# Designing an antibody against a Leptospira copper chaperone-like protein

A histidine, set in a short motif between two cysteines, marks this site on a copper chaperone-like protein from Leptospira. The site spans a helix, strands and neighboring loops.

Target sequence: MKEIRLTVEGMTCLHCLKTIESALKEAGFTGKANLENREVVYYGKGTTEELSKVKETILKKGYKPE

Starting antibody Fv: VH: EVQLVESGGGLVQPGGSLRLSCAASGFTATQYMDHWVRQAPGKGLEWVASITARSQIISYADSVKGRFTISADTSKNTAYLQMNSLRAEDTAVYYCARLDFSIEWTDEDVELVLKEYWGQGTLVTVSS VL: DIQMTQSPSSLSASVGDRVTITCRASQSIDDDLAWYQQKPGKAPKLLIYSADTLQSGVPSRFSGSRSGTDFTLTISSLQPEDFATYYCQQYFGSVYTFGQGTKVEIK

This is the structural model for those sequences.
């Protein structure tokens, strides 16, 4: 299991952190959002398929993953 | 052990400037926001400005935009409020507050956890 | 901008009374609402956050609830130390608006 990091735009509030981490949990990931680093970290294998699912999860909540 | 101390308040004429300081000690949290909240004599609380630990997210109330600037010096563990073009309606006690925050995961959901600390307040009087 | 309409602006009550204070948000703010108590000459004290979560050390006679955009602070049995001014505050987004306050007075 690796720590995989991605930049997420639009993550500027406490509500944003809770929304993103809740969505990750619901999608079956373990992760953390850091407010002012504009960064989401998840633990996984780092496959392309896995990362695409994480990005889609974040995008569906209205935030822009890189 | 945890402490916030405001300083820099005083009497100033309309159109003048003042710089408030909020010195923090005893804090260990890595995610937090510093806030300035003011209270005019006999009136309610008004949020003024906020800044995050690394100063990447800054916000202001509409009533102070363009006149006030919040900043932080992490090496001194101190937040500042630079107040320019002061008006009589800016007369208030100015509090600094620190909001330590985290998201904790439970079996069922995620929860926001807040710890909040306040200074004693510093009086700013804007009078001709 | 999110407006917080707090009511009543003041009330008079006796020790032992059940007291209810309300705040209405001008839009949905999820559960991102806090309640503060302030006594004269002192900084505010956080009582409740996330609409209904009691801060550590706050007596259980305080409770919070939400129905849509309406939020309620309840003091189940008012104590002498509860005579104070109470504020709601929303923290949805990055603008942290307070309600105008409710002064709870003795009789």
């Amino acid at each position: 299991m690796k720590e995989i990091r991605l930049t997420v735009e639009g993550m500027t509030c406490l509500h944003c952190l809770k929304t993103i981490e809740s969505a990750l949990k619901e999608a079956g990931f373990t992760g953390k959002a850091n407010l002012e680093n504009r960064e989401v970290v998840y633990y996984g294998k780092g496959t392309t398929e896995e990362l695409s699912k994480v990005k889609e999860t974040i995008l569906k909540k209205g935030y822009k993953p890189e | 052990e945890v402490q916030l101390v405001e300083s820099g308040g005083g009497l100033v004429q309309p159109g003048g400037s003042l710089r408030l300081s909020c010195a923090a000690s005893g804090f260990t949290a890595t995610q937090y926001m510093d806030h300035w909240v003011r209270q005019a004599p006999g009136k309610g609380l008004e949020w003024v400005a906020s800044i995050t630990a690394r100063s990447q997210i800054i916000s202001y109330a509409d009533s102070v935009k363009g006149r006030f600037t919040i900043s932080a010096d992490t090496s001194k563990n101190t937040a500042y409020l630079q107040m320019n073009s002061l008006r009589a309606e800016d007369t208030a006690v100015y509090y600094c507050a620190r909001l330590d925050f985290s998201i904790e995961w439970t079996d069922e959901d995620v929860e926001l956890v807040l710890k909040e600390y306040w200074g004693q307040g510093t009086l700013v009087t804007v009078s001709s | 901008d999110i407006q917080m309409t707090q009511s009543p602006s003041s009330l008079s009550a006796s020790v032992g009374d059940r007291v209810t204070i309300t705040c209405r948000a001008s839009q949905s703010i999820d559960d991102d609402l806090a309640w503060y108590q302030q006594k004269p000459g002192k900084a505010p004290k956080l009582l409740i956050y996330s609409a209904d979560t009691l801060q550590s050390g706050v007596p259980s006679r305080f409770s919070g609830s939400r129905s849509g955009t309406d939020f309620t602070l309840t003091i189940s049995s008012l104590q002498p130390e509860d005579f104070a001014t109470y504020y709601c505050q929303q923290y949805f987004g990055s603008v942290y608006t307070f309600g105008q306050g409710t002064k709870v007075e003795i009789k």

All structures and outcomes here are model predictions, untested by experiment. Numbering is sequential along each chain.

At the start, heavy-chain CDR-H3 lies along the target helix: F101 and I103 cover L14, L17 and K18, while W105 lies against E21 and K25. Heavy-chain CDR-H1 and CDR-H2 meet target L35 and E36, and light-chain D30, D32 and F92 surround target H15.

## Trial 1: heavy-chain R54Y/S55W/L112T

R54Y/S55W/L112T is predicted to weaken binding greatly. Heavy-chain R54 originally rests against target E36 and shares a backbone hydrogen bond with it, S55 grazes E36, and L112 has no consistent contact. The variant cannot be placed reliably. Adjacent aromatics may crowd CDR-H2, but no mutation is tested alone.

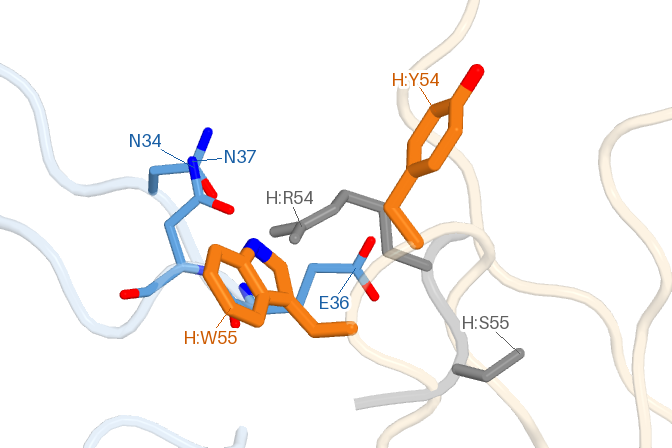
Heavy-chain R54Y/S55W, overlaid on the earlier pose near target N34, E36 and N37, with old side chains gray, new ones orange and target residues blue. Throughout, dashed lines are the polar contacts of just the one model drawn; some don't hold up in repeat predictions, and the text doesn't count them.

## Trial 2: heavy-chain D109G

With D109G, predicted affinity increases, and the mutation is kept. The CDR-H3 aspartate only brushes target S22 and K25, and glycine only brushes K25. Heavy-chain F101 loses contact with target L35, and D107 its backbone bond to K25, so contacts do not explain the gain. Glycine may allow a more comfortable loop conformation.

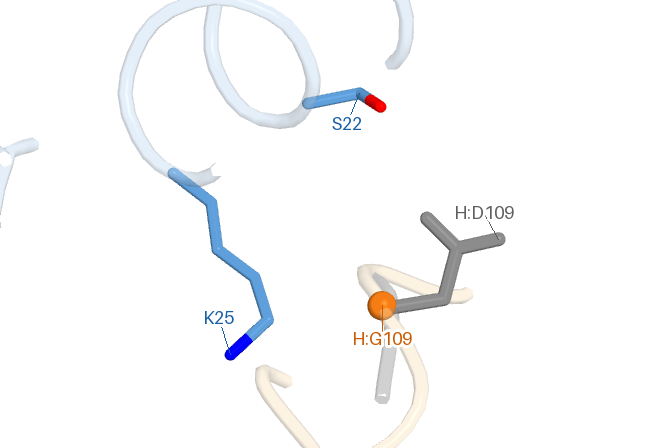
Heavy-chain D109G beside target S22 and K25.

## Trial 3: heavy-chain R54N/V110R

R54N/V110R is far inferior by the score to the best design so far, and yields no reliable pose. Heavy-chain R54 has been contacting target E36 and N37, while V110 fits against E21, S22 and K25. Asparagine gives up reach and charge, and arginine may be too large for the valine's place. Either could be responsible.

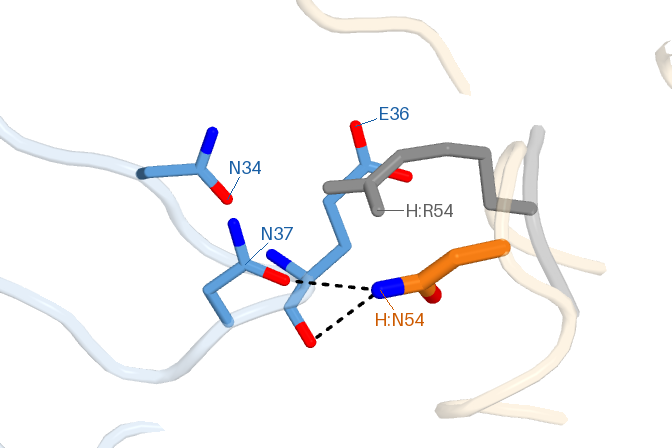
Heavy-chain R54N near target N34, E36 and N37.

## Trial 4: heavy-chain Q56N

Q56N is predicted to be tolerated, with no clear gain, and is not adopted. The shorter amide stays against target E36 and adds hydrogen bonds involving the E36 backbone and R38. Heavy-chain S55 meanwhile loses its backbone bond to E36, so the changes may cancel.

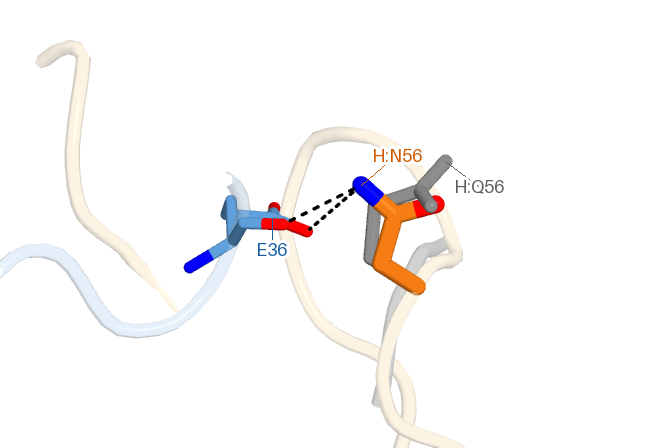
Heavy-chain Q56N beside target E36.

## Trial 5: heavy-chain I57N and light-chain D30E/F92I

Heavy-chain I57N with light-chain D30E/F92I leaves predicted affinity about level, and the best design so far stands. N57 still touches target T12 but trades nonpolar contact with L35 for hydrogen bonds to the L35 backbone and R38. Heavy-chain T52 shifts from target E36 to L35. Both new light-chain residues still meet target H15, suggesting some latitude there.

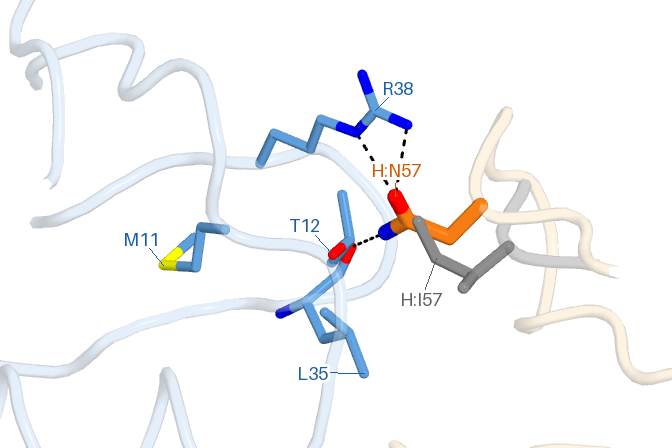
Heavy-chain I57N among target M11, T12, L35 and R38.

## Trial 6: heavy-chain Q56G/L114I and light-chain G93L

The variant with heavy-chain Q56G/L114I and light-chain G93L is predicted to bind more weakly. Glycine loses the hold on target E36 that both glutamine and asparagine provide, and heavy-chain T52 also releases E36. I114 loses a marginal contact with target L14, while light-chain position 93 still just grazes C13. The losses around E36 are a plausible, unisolated cause.

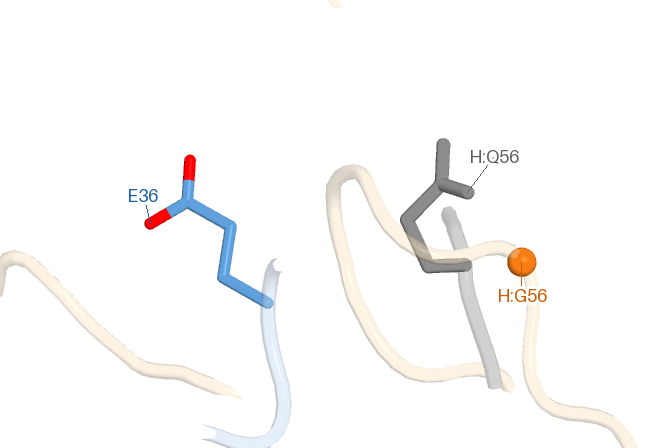
Heavy-chain Q56G beside target E36.

## Trial 7: heavy-chain T52I/T106I/E116S

T52I/T106I/E116S is predicted to be advantageous and becomes the best design so far. Heavy-chain I52 exchanges threonine's hydrogen bond to target E36 for packing against both L35 and E36. Heavy-chain Q31 and S55 gain bonds to the L35 backbone, while A53 and R54 lose theirs to E36.

Heavy-chain I106 retains the backbone bond to target K25, and position 116 stays clear of the target. Covering the nonpolar L35 may help, though the three mutations share the credit.

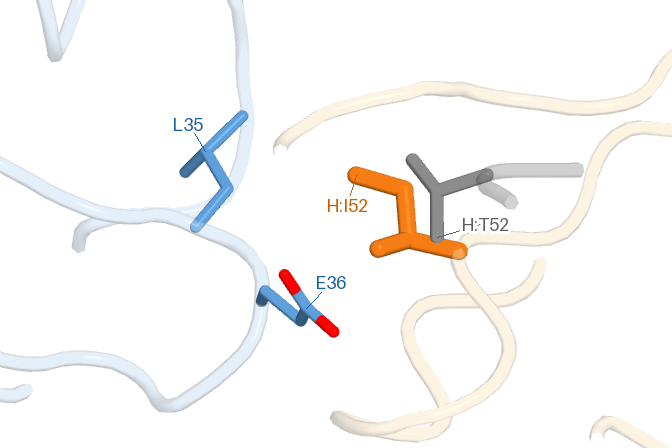
Heavy-chain T52I beside target L35 and E36.

## Trial 8: heavy-chain E108D/G109S/V110L

Predicted affinity decreases sharply with E108D/G109S/V110L. Heavy-chain D108 gains a backbone bond to target K25, but S109 loses the one glycine has been making, and L110 no longer reaches K18. Heavy-chain W105 also parts from target E21, and M33 from L14. Extra bulk at 109 and 110 may unseat CDR-H3 from the helix.

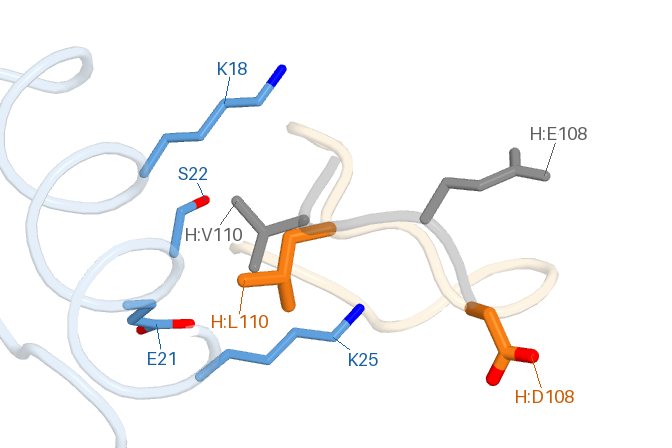
Heavy-chain E108D and V110L near target K18, E21, S22 and K25.

## Trial 9: heavy-chain F101L/I103K

F101L/I103K is predicted to be severely damaging. Heavy-chain L101 keeps only L14 of the target patch formed by L14, L17 and L35. K103 leaves target L17 and K18, forming a salt bridge with E21 and a hydrogen bond to the A33 backbone, while heavy-chain W105 loses E21. The new polar contacts apparently cannot repay the lost hydrophobic cover and displaced tryptophan.

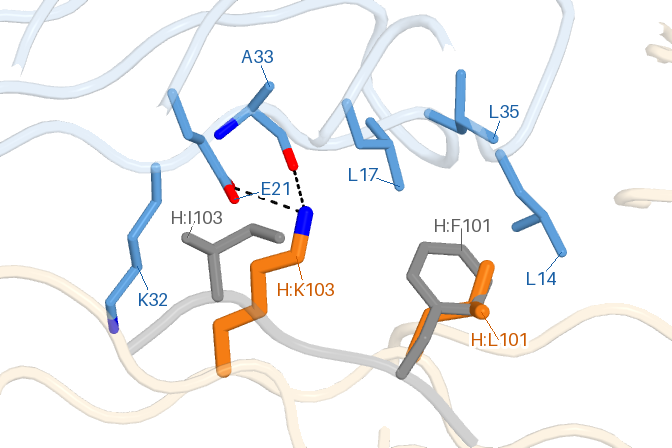
Heavy-chain F101L/I103K, with the old binder overlaid on the new pose, near target L14, L17, E21, K32, A33 and L35.

## Trial 10: heavy-chain D107E

D107E is essentially neutral by the score and is not carried forward. Either acid bonds to target K25 through its own backbone, which probably explains why side-chain length matters little.

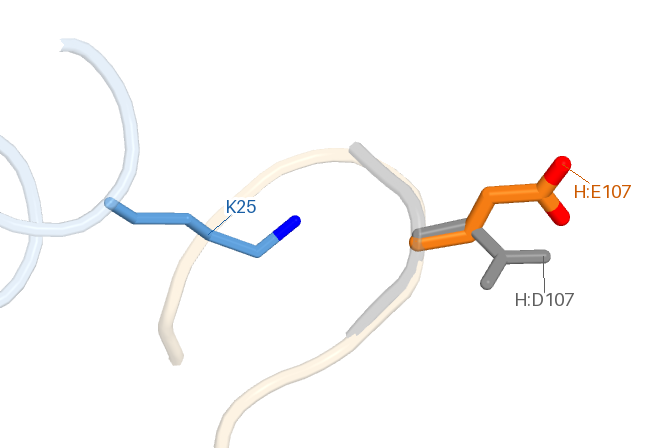
Heavy-chain D107E beside target K25.

## Trial 11: heavy-chain I52V/W105Y

I52V/W105Y is predicted to weaken binding. Heavy-chain V52 preserves the contacts with target L35 and E36. Tryptophan at 105 hydrogen-bonds to target E21 and spreads over L24, K25 and F29 through G31, whereas tyrosine retains only T30 and a bond to the G31 backbone. Heavy-chain M33 also loses target L14. The smaller ring is the likelier culprit.

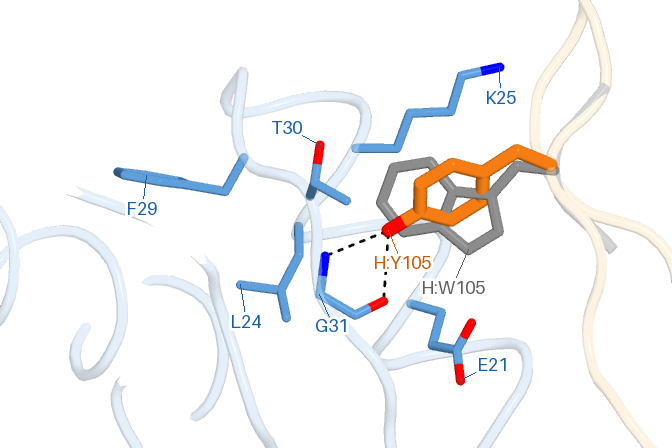
Heavy-chain W105Y among target E21, L24, K25, F29, T30 and G31.

## Trial 12: heavy-chain Q31I/F101M and light-chain S94H

Combining heavy-chain Q31I/F101M with light-chain S94H gives a design far inferior by the score, with no dependable pose. Isoleucine cannot make glutamine's hydrogen bond to the target L35 backbone, and methionine removes the ring covering L14, L17 and L35. Histidine replaces a small serine bonded to the target T12 backbone. Their individual costs are unknown.

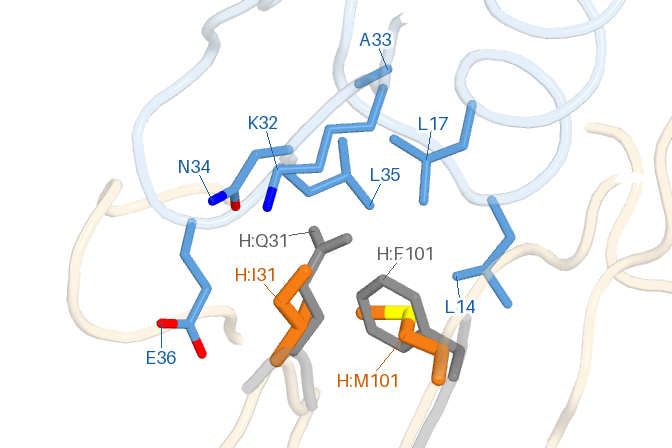
Heavy-chain Q31I/F101M near target L14, L17 and K32 through E36.

## Trial 13: heavy-chain T30E and light-chain S94T

Heavy-chain T30E with light-chain S94T is predicted to bind more tightly, and both mutations are retained. Where T30 only skims target E36, E30 forms a salt bridge with K32 and a hydrogen bond to N34. Light-chain T94 rests against target T12 instead of bonding to its backbone, and light-chain D31 loses a salt bridge with K18. The new charge pair may drive the gain, but it is not isolated.

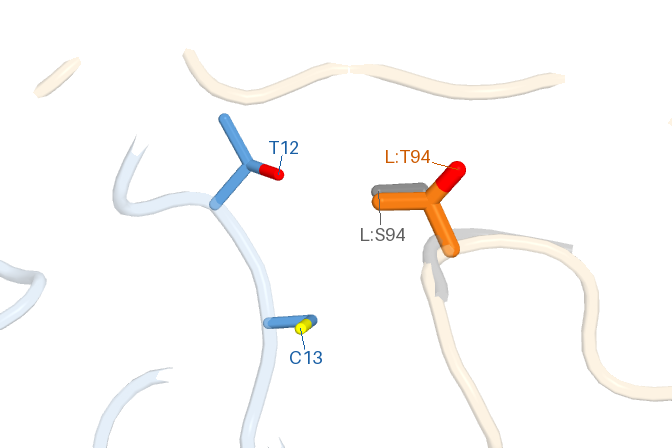
Light-chain S94T beside target T12 and C13.

## Trial 14: heavy-chain V110A

V110A decreases predicted affinity. Valine sits against target K18, E21 and S22, while alanine hardly reaches K18 and S22. Heavy-chain W105 also loses target T30 and G31, and I106 its bond to K25. Valine seems to brace the loop, and the variants containing larger leucine or arginine also fare poorly.

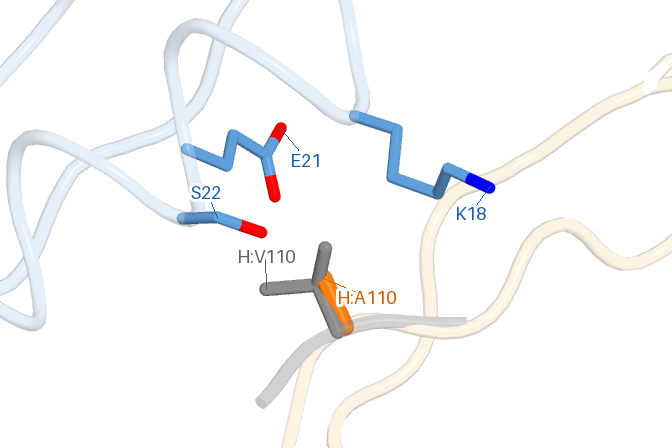
Heavy-chain V110A beside target K18, E21 and S22.

## Trial 15: heavy-chain L112E

L112E is inferior by the score. Leucine now lies against target L14, whereas glutamate contacts K18 and forms a salt bridge with it. Heavy-chain M33 loses L14 too. Covering this nonpolar residue appears more valuable than the added charge pair.

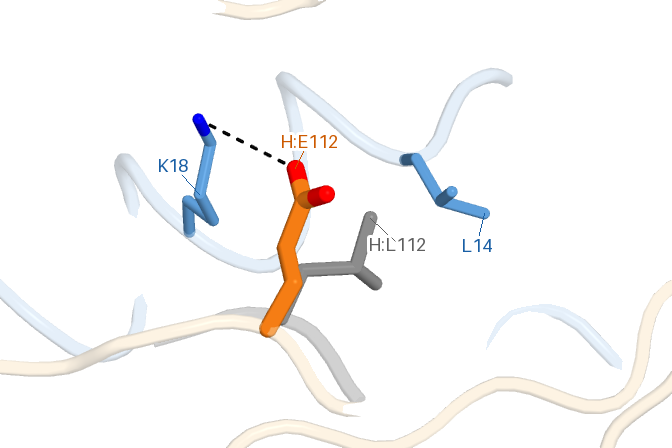
Heavy-chain L112E near target L14 and K18.

## The final design

The best design overall comes from trial 13 and carries heavy-chain T30E/T52I/T106I/D109G/E116S and light-chain S94T. It is far superior to the start by the score, and its interface is modelled with confidence.

Final sequence: VH: EVQLVESGGGLVQPGGSLRLSCAASGFTAEQYMDHWVRQAPGKGLEWVASIIARSQIISYADSVKGRFTISADTSKNTAYLQMNSLRAEDTAVYYCARLDFSIEWIDEGVELVLKSYWGQGTLVTVSS VL: DIQMTQSPSSLSASVGDRVTITCRASQSIDDDLAWYQQKPGKAPKLLIYSADTLQSGVPSRFSGSRSGTDFTLTISSLQPEDFATYYCQQYFGTVYTFGQGTKVEIK

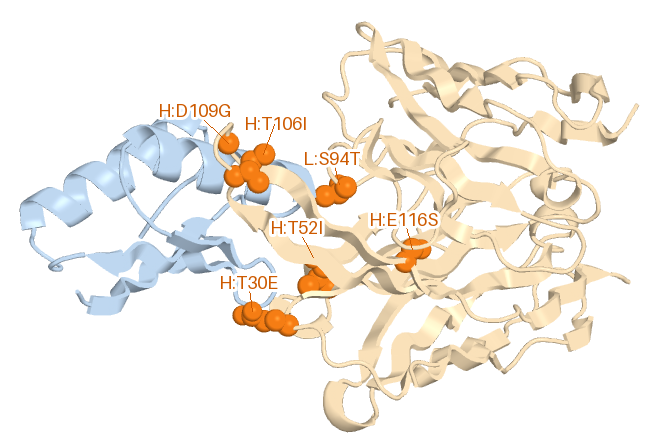
The final complex, with the target pale blue, the binder pale orange and side chains that differ from the start as orange spheres.

## What this target wants from a binder

The predictions favor hydrophobic cover for target L14, L17 and L35, supplied by heavy-chain F101 and I103 with M33, I52 and L112. Along the helix, they favor tryptophan at heavy-chain 105, valine at 110 and glycine at 109. Heavy-chain 106 and 107 hold target K25 through their backbones and appear less particular about side chains.

Polar groups suit the edges: an acid at heavy-chain 30 for target K32, glutamine at 31 for the L35 backbone, and an amide at 56 near E36. Light-chain D30 and D32 meet target H15 and K18, with F92 against H15 and T94 against T12.

The predictions discourage shrinking the aromatics at heavy-chain 101 and 105, resizing V110, or trading hydrophobic cover for a salt bridge at 103 or 112. Replacing heavy-chain R54 also looks risky. Only the warnings about V110A and L112E rest on single mutations; the others are inferred from combinations.